The target is the ligand-binding SRPBCC domain-containing protein from Micrococcales, and the binder is a minibinder of 86 residues.

Target sequence: MTRHRGPAWRRSLAARLRAPRIRVKILLDCDSDSAWRALHDPTVAAQLYAPILRMAPVRGALPETFVSGTRLLVRIRLLGVVPLGRQLIVIEDATPGELGPAHRTMRDIGHPVSGPLALLRGWHHEMTVQSDAHGRTIWLDELTVAGGAALIGAPVLWVTWRWRGRRLRSLARYWGDPAPEPQPRSTPRREHTTR

Starting binder sequence: DDFDDFFDFDGDDFDKLKINGSDESKEALLKQAGSADSFDIDNFIGDDDTVIVKIRVKDKDGNSYSVILDESEASALILLAALRAA

Co-folded model of the target and the binder:
């Protein structure tokens, strides 16, 4: 599938006219290495959107992890039932230090390819993690959209991104790993009590 | 979009945010939303799980209008501002 791109002049014009920006800064109760691993976990990404947006791969299954260069075509449904179209996710990890020392950033440099989502002509999504002074994580999640539907869609996007932030707070409590030891491939012997 | 202090990782940001959205400031922001050049919604979620929302609108002359609201007031204002801007 060829990456969908509008003409450069049209994308440039949409970026100049009105491009609402929705940002979420979230304090997470986990270390930033755990947060970085979770950011690269497509299952976590799907959990963050649910139940407002359901993200499912068009073919096959989600990859085990996002890596720089991952290309994933997903279908998006509002509340699990209203199809919004397909989104091409293209993962790019920013060069270390590009946004400042100790910042780790994962970008989705893809774009909507079909359906109502494709009315959002500009799509720029970045997520950044860094440790705070107490060893917790500050997570930045930035979405900029443009195009004729972007301002009308902004309330829905705000609700979705705010929800993602709340989900992050809830999920991050379970990501912590107090042991910094690298583990060779071995079977864990510890059990959890699940309720 | 020069370097933006939203990316500043100072943990004190969450403690320094104060609600400041009077009825007058919300009306002023809504009045400008119809002619806005930019529309920014910044959400801050700290360790008590509350959501504080900063909404900024900049008009074509470069004037900036912003309010800091709790989540419920922000939802109403965001919808109204988006409709005015459309």

Everything said here about binding rests on how a computer model judges the interface; structures and outcomes alike are computed, and none has been measured.

Trial 1 makes a single change, E71->L, on the binder's second helix. In the starting design, which is the first incumbent, E71 lies against the target's R162 and forms salt bridges with R162 and R166. Predicted affinity is far lower with leucine, and the incumbent stays. The model no longer settles on a reliable placement for the binder, so no new contacts can be read. A likely reason is charge: leucine is close to glutamate in size but cannot pair with two arginines.

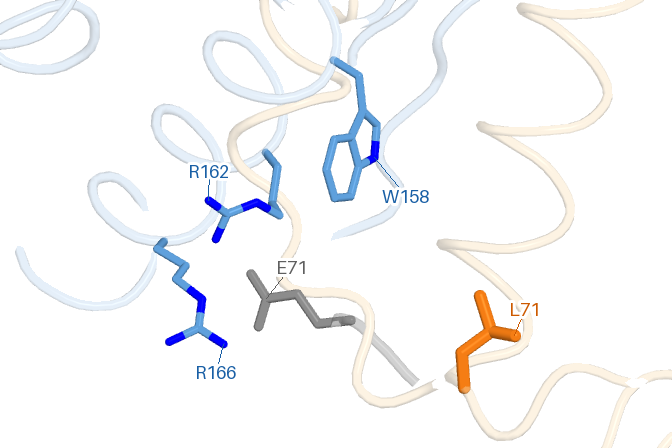
Binder change E71->L modelled on the earlier design's pose, with the old side chain in gray, the new one in orange and target residues W158, R162 and R166 in blue. Throughout, dashed lines are the polar contacts of just the one model drawn; the text goes by what most predictions agree on, which may be fewer bonds.

Trial 2 joins four changes, F39->Y/R56->K/E71->L/L79->F. F39, on the first strand, touches target P20 and L151 and pairs through its backbone with R21. R56, on the second strand, sits near target R21 and R23, which share its positive charge. E71 holds its two arginines, and L79, on the second helix, makes only marginal contact with P155. The combination is expected to hurt badly, and the incumbent stays. Again there is no dependable placement to inspect. Loss of the E71 charge probably contributes, as the same change does serious harm alone in the prediction, but the other three changes cannot be judged from this trial.

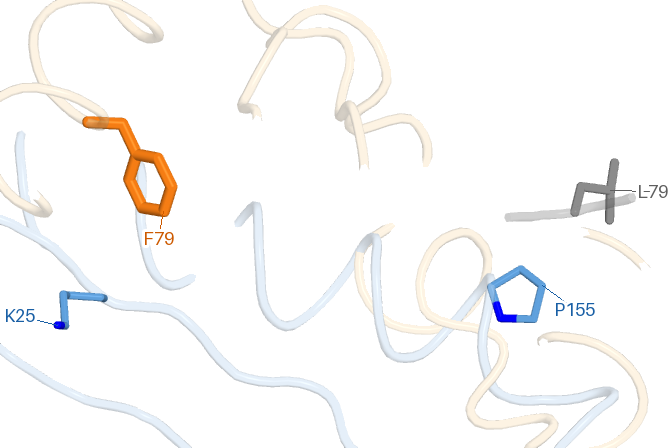
Binder change L79->F modelled on the earlier design's pose, with target residues K25 and P155.

Trial 3 is G11->M, in the binder's long N-terminal loop. G11 has no side chain to offer and only grazes target I138. The methionine is predicted to bind better and becomes the new incumbent. M11 now lies against target K25 and I138, while the backbones of F7 and F9 each gain a hydrogen bond to K25. There are costs: F14 loses its contacts with K25 and L27, and D12 comes near the like-charged D132. The gain plausibly comes from a flexible, nonpolar side chain covering I138 and the carbon chain of K25.

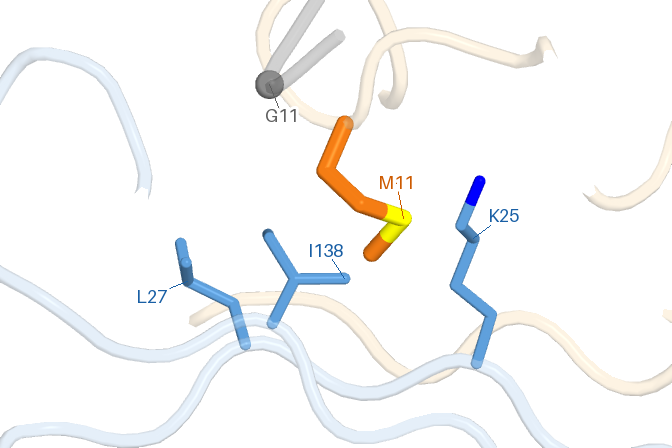
Binder change G11->M beside target residues K25, L27 and I138.

Trial 4 returns to the second helix with L79->S. L79 still has only a slight contact with target P155. Here the prediction barely moves, and the incumbent is kept. S79 has the same slight contact as the leucine did. With so little of this side chain engaged, trading a greasy residue for a small polar one seems to matter little.

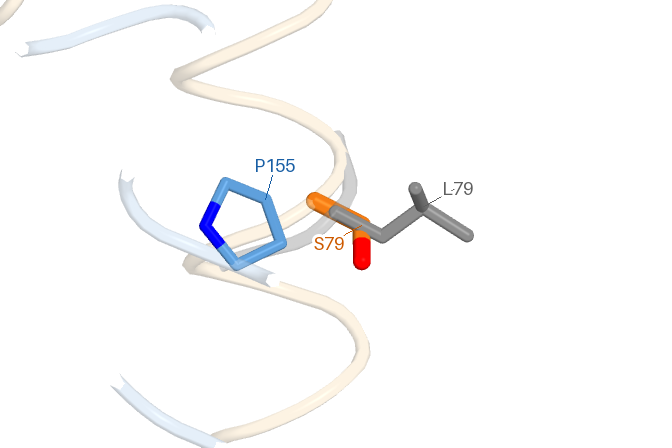
Binder change L79->S near target residue P155.

Trial 5 is A82->N, one turn further along the same helix. A82 is a small residue resting against target I152 and P155. The asparagine comes out behind in the prediction, so A82 stays. N82 does find partners: its side chain hydrogen-bonds to the backbone of L151 and touches L151 and A154, and L79 moves into fuller contact with P155. In exchange, A86 loses I152. The new hydrogen bond evidently does not pay for the change, perhaps because a polar side chain is a poor match for a mostly nonpolar patch.

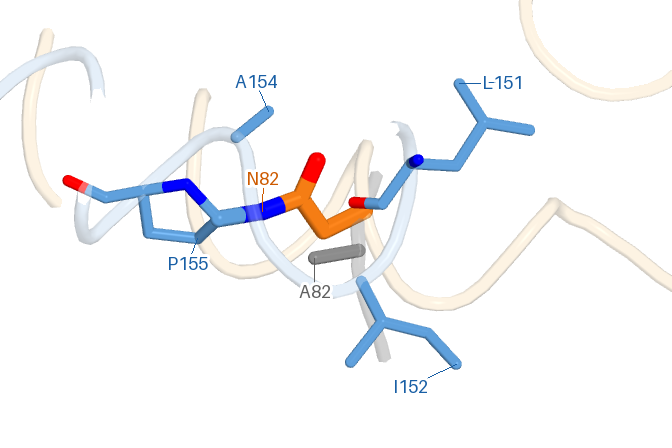
Binder change A82->N among target residues L151, I152, A154 and P155.

Trial 6 combines F7->D/N43->Y/D49->Y/A82->Y. F7, in the N-terminal loop, touches target L140 and hydrogen-bonds to K25 through its backbone. N43, in the middle of the first strand, pairs backbone to backbone with R23 and K25, and its side chain reaches V24, W158 and the backbone of R23. D49, on the second strand, has a salt bridge with R169, and A82 rests on I152 and P155. The set is predicted to bind worse, and the incumbent stands. D7 keeps only the backbone bond. Y43 reaches I22, V24 and R162, Y49 lies against R169 and S170 and hydrogen-bonds to R173, and Y82 spreads over P20, L151, A154 and W158. Nearby, I41, S75 and I78 each lose a contact. The added aromatic surface may be offset by those losses and by the missing D49 charge, but the trial cannot say which change does the damage.

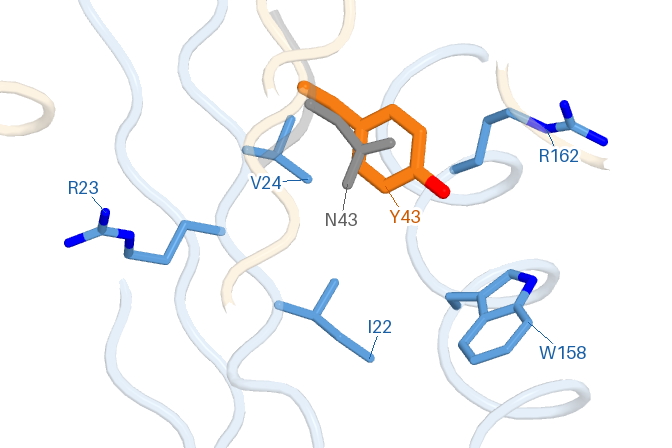
Binder change N43->Y beside target residues I22, R23, V24, W158 and R162.

Trial 7 tries M11->D/N43->I/T50->P/K60->A. M11 covers target K25 and I138, and N43 has the contacts just described. T50, on the second strand, and K60, in a loop, have no steady contact with the target. This group is expected to weaken binding, and nothing is carried forward. D11 touches nothing steadily, and the backbones of F7 and F9 lose their bonds to K25, although D8 gains one. I43 keeps the strand pairing and lies against V24, W158 and R162. The loss of methionine's nonpolar contact is a plausible part of the cost; the shares of the other changes remain unknown.

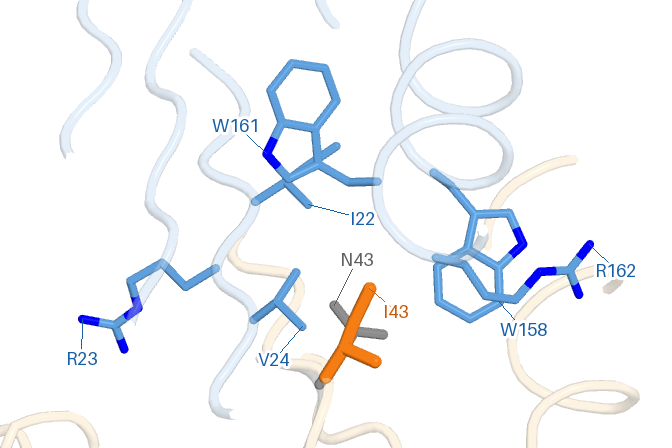
Binder change N43->I beside target residues I22, R23, V24, W158, W161 and R162.

Trial 8 is S35->D, on the first helix, where the serine has no steady contact with the target. Predicted binding is essentially unchanged, and S35 is retained. D35 makes no steady contact either, though the backbones of A36 and A85 each gain a hydrogen bond to target R18. An added negative charge near this arginine-rich edge might be expected to help, but without a steady partner it appears to bring little.

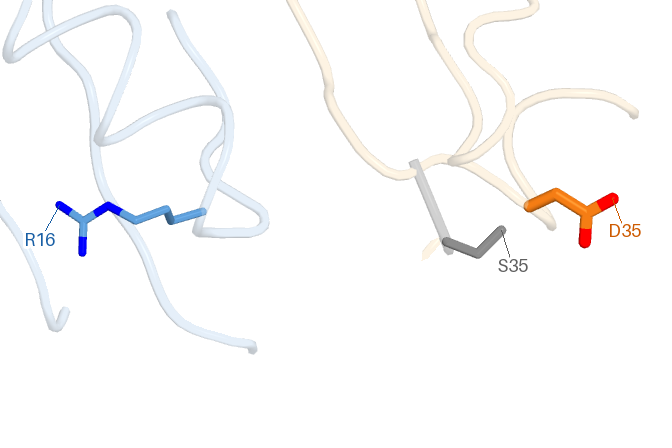
Binder change S35->D with target residue R16.

Trial 9 joins N43->Q/F44->M/D47->E/E71->I. N43 has its strand pairing and side-chain contacts, and F44, next to it, lies against target K25. D47, in the loop after the strand, forms a salt bridge with R136 and a backbone hydrogen bond to R169, with D29 as a like-charged neighbor. E71 pairs with R162 and R166 and touches W158. The four together are predicted to weaken binding, so the incumbent holds. Q43 and M44 keep much of the old contact, and E47 keeps R136 while losing the backbone bond to R169. I71 still touches W158 and R162 but has no salt bridges. That lost charge pairing is a reasonable suspect, though the trial does not isolate it.

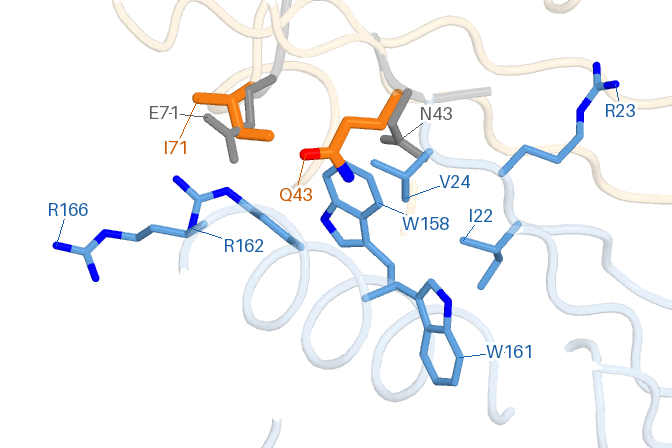
Binder changes N43->Q and E71->I beside target residues I22, R23, V24, W158, W161, R162 and R166.

Trial 10 brings D4->T/F44->I/D47->M/V53->A. D4, near the N-terminus, forms salt bridges with target R21 and R23. F44 lies against K25, D47 holds R136 and R169, and V53, on the second strand, just reaches W158. Computed affinity falls a long way, and the incumbent remains. No trustworthy placement emerges, so the new contacts are unknown. Two acids that face arginines are removed at once, which may account for part of the drop.

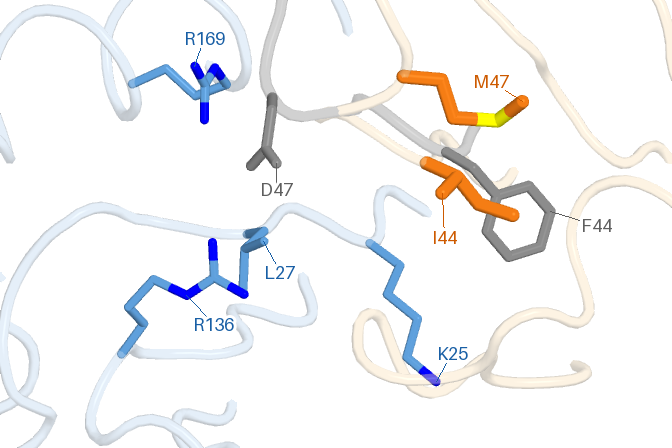
Binder changes D47->M and F44->I modelled on the earlier design's pose, with target residues K25, L27, R136 and R169.

Trial 11 is N43->G/S75->F/A85->M/A86->L. N43 contributes the strand pairing and side-chain contacts already listed. S75, on the second helix, touches target W158; A85, near that helix's end, touches L151; and A86, the last residue, touches I152. The combination comes out ahead in the prediction, and all four changes enter the incumbent. G43 keeps the backbone pairing with R23 and K25 but gives up the side-chain contacts. F75 lies against P155 and V159, M85 against L151, and L86 against L151 and I152. V53 and L79 also gain contacts, with W158 and P155, while A82 loses P155. Larger nonpolar side chains over a nonpolar patch probably help, but no single change can claim the gain.

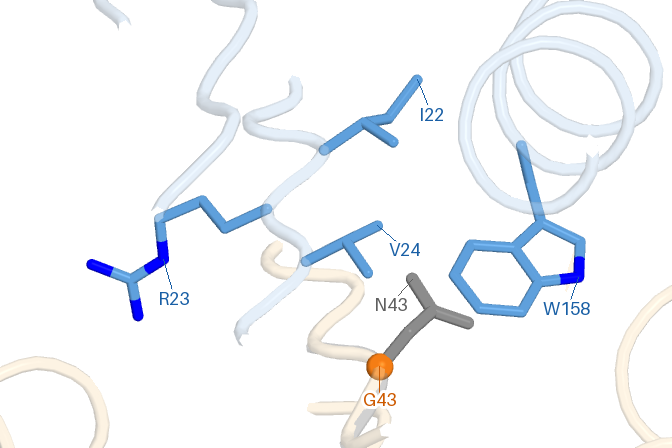
Binder change N43->G beside target residues I22, R23, V24 and W158.

Trial 12 takes D47->E by itself. D47 now touches target L27 as well as forming its salt bridge with R136 and its backbone bond to R169. The outcome is a near tie, and D47 remains. E47 keeps both the salt bridge and the backbone bond but loses L27. Aspartate and glutamate carry the same charge, which fits the small effect.

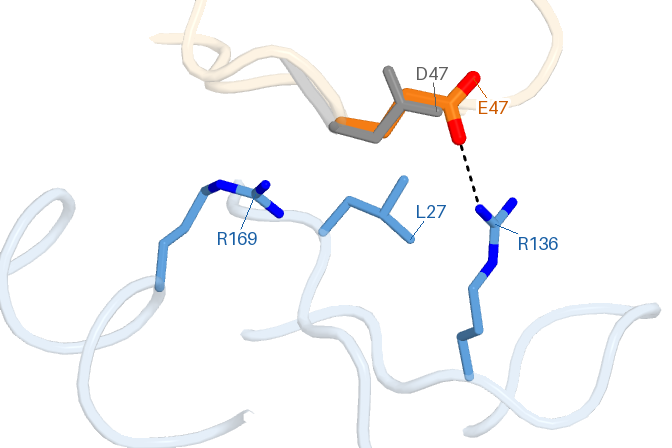
Binder change D47->E with target residues L27, R136 and R169.

Trial 13 combines M11->D/G43->F/I45->G/A82->F. M11 covers target K25 and I138, and G43 offers only its backbone. I45, further along the first strand, fills a site made by V24, I26, G165 and R169 and pairs with K25 and L27. A82 touches L151. The group is predicted to bind far worse, and the incumbent is untouched. The binder takes up a different pose: D11 has no steady contact, F43 meets I22, A154 and W158, F82 meets I152, and G45 keeps only backbone pairing, now with R23 and K25. Losing the nonpolar side chains of both M11 and I45 probably costs a good deal, but the changes cannot be separated.

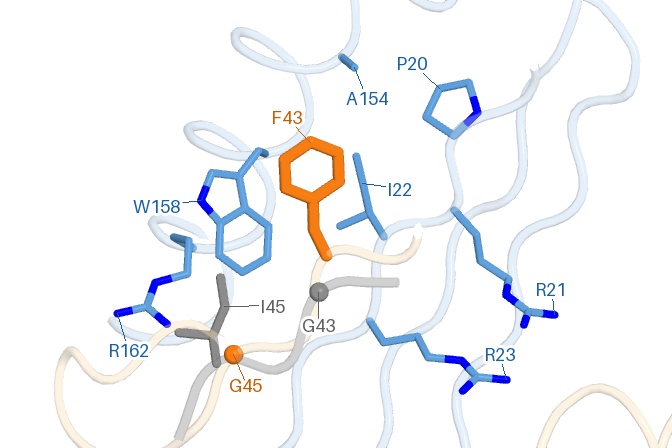
Binder changes I45->G and G43->F, with the old binder laid onto the new pose, near target residues P20, R21, I22, R23, A154, W158 and R162.

Trial 14 is D37->Q, at the start of the first strand, where D37 only brushes target R18. The prediction shows no real difference, and D37 is kept. Q37 makes the same faint contact. Removing a charge that has no firm partner seems to cost little.

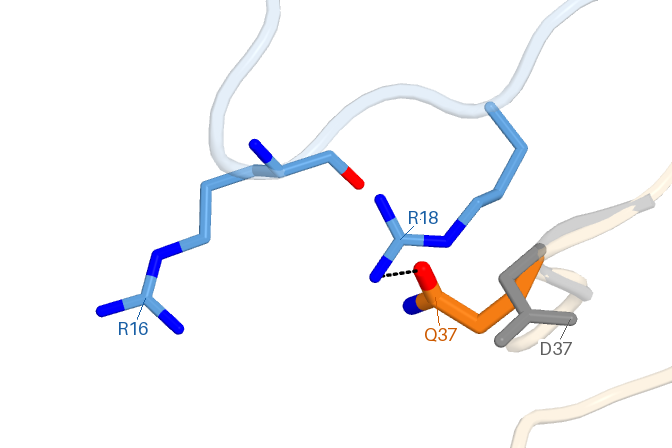
Binder change D37->Q near target residues R16 and R18.

Trial 15 alters the second helix and the chain's end with A74->R/I78->V/A82->E/L86->Y. A74 slightly touches target W158, I78 lies against A154, P155 and W158, A82 meets L151, and L86 covers L151 and I152. Together they are expected to hurt severely, so none is adopted. The pose shifts. R74 reaches W158 but comes near the like-charged R162, E82 only grazes A154, and V78 and Y86 have no steady contact. L79 and M85 lose their contacts too. Much of the nonpolar contact along this helix is gone, a likely cause of the drop, though not one that can be pinned to a single change.

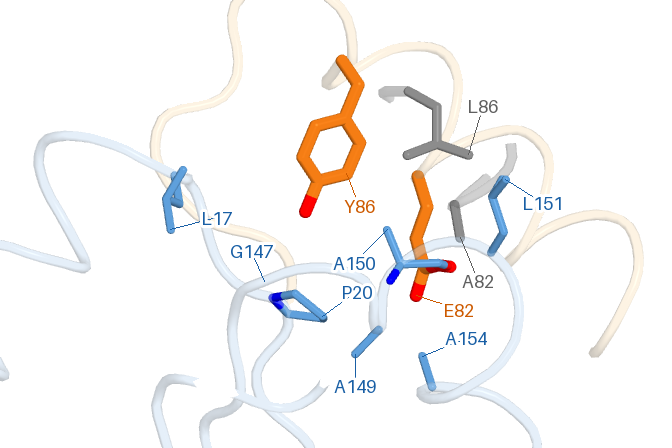
Binder changes L86->Y and A82->E near target residues L17, P20, G147, A149, A150, L151 and A154.

Trial 16 is D4->Y, in the N-terminal loop, where D4 now has a salt bridge with target R23 alone. Predicted affinity hardly changes, and D4 stays. Y4 makes no steady contact. The loss of this one salt bridge appears tolerable, perhaps because other acids remain near the target's arginines.

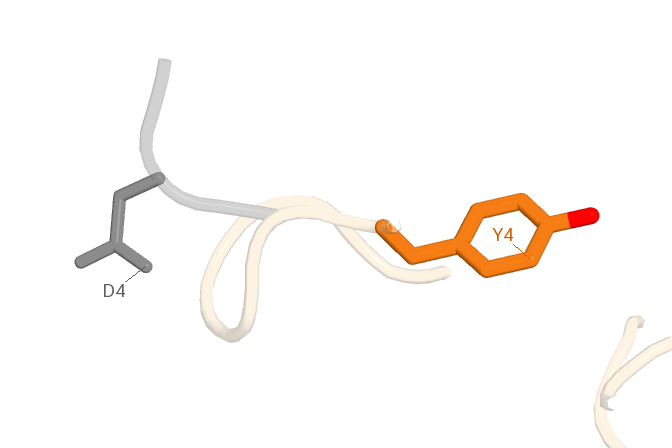
Binder change D4->Y, with the old binder laid onto the new pose and no target residue close enough to be drawn.

The best design overall is therefore the one from trial 11, which also carries M11 from trial 3. It is predicted to bind better than the starting design.

Final binder sequence: DDFDDFFDFDMDDFDKLKINGSDESKEALLKQAGSADSFDIDGFIGDDDTVIVKIRVKDKDGNSYSVILDESEAFALILLAALRML

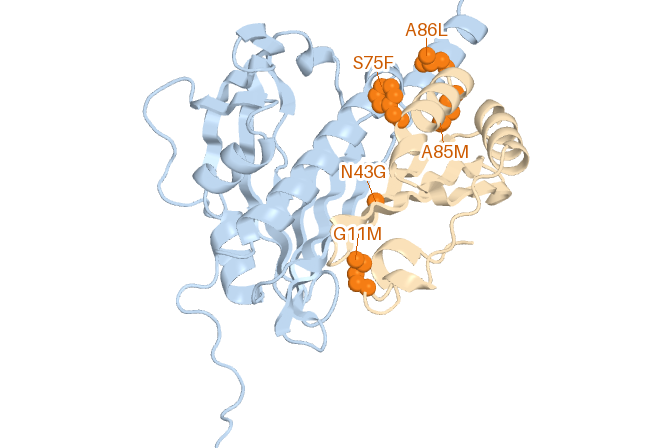
The whole final complex, with the target in pale blue, the binder in pale orange and the side chains that differ from the start as orange spheres.

For this target, the predictions favor a binder that answers two kinds of surface. The first is basic. E71 facing R162 and R166 is the clearest requirement: leucine there is strongly unfavorable even alone, and isoleucine appears only in a losing group. At position 47 an acid suits R136, and aspartate and glutamate are nearly interchangeable. Not every acid matters equally, since D4 can become tyrosine, and D37 glutamine, with little predicted change.

The second surface is nonpolar. Position 11 favors methionine over glycine, and aspartate there appears only in losing groups. I45 fills a site beside V24 and I26, and its one replacement, glycine, comes in a group that fares far worse. Along the second helix, F75, I78, M85 and L86 cover L151, I152, P155 and V159; the phenylalanine, methionine and leucine arrived together, so their separate worth is unknown. Position 82 is best left as a small alanine: asparagine is unfavorable alone, and tyrosine, phenylalanine and glutamate all sit in losing groups.

The first strand pairs with the target through its backbone, and at position 43 glycine is enough for that. Larger residues there have only been tried in losing groups, so avoiding them is a cautious preference, not a rule. Above all, the predictions advise against trading the charge at E71 for grease, or putting charge where the target offers a nonpolar surface.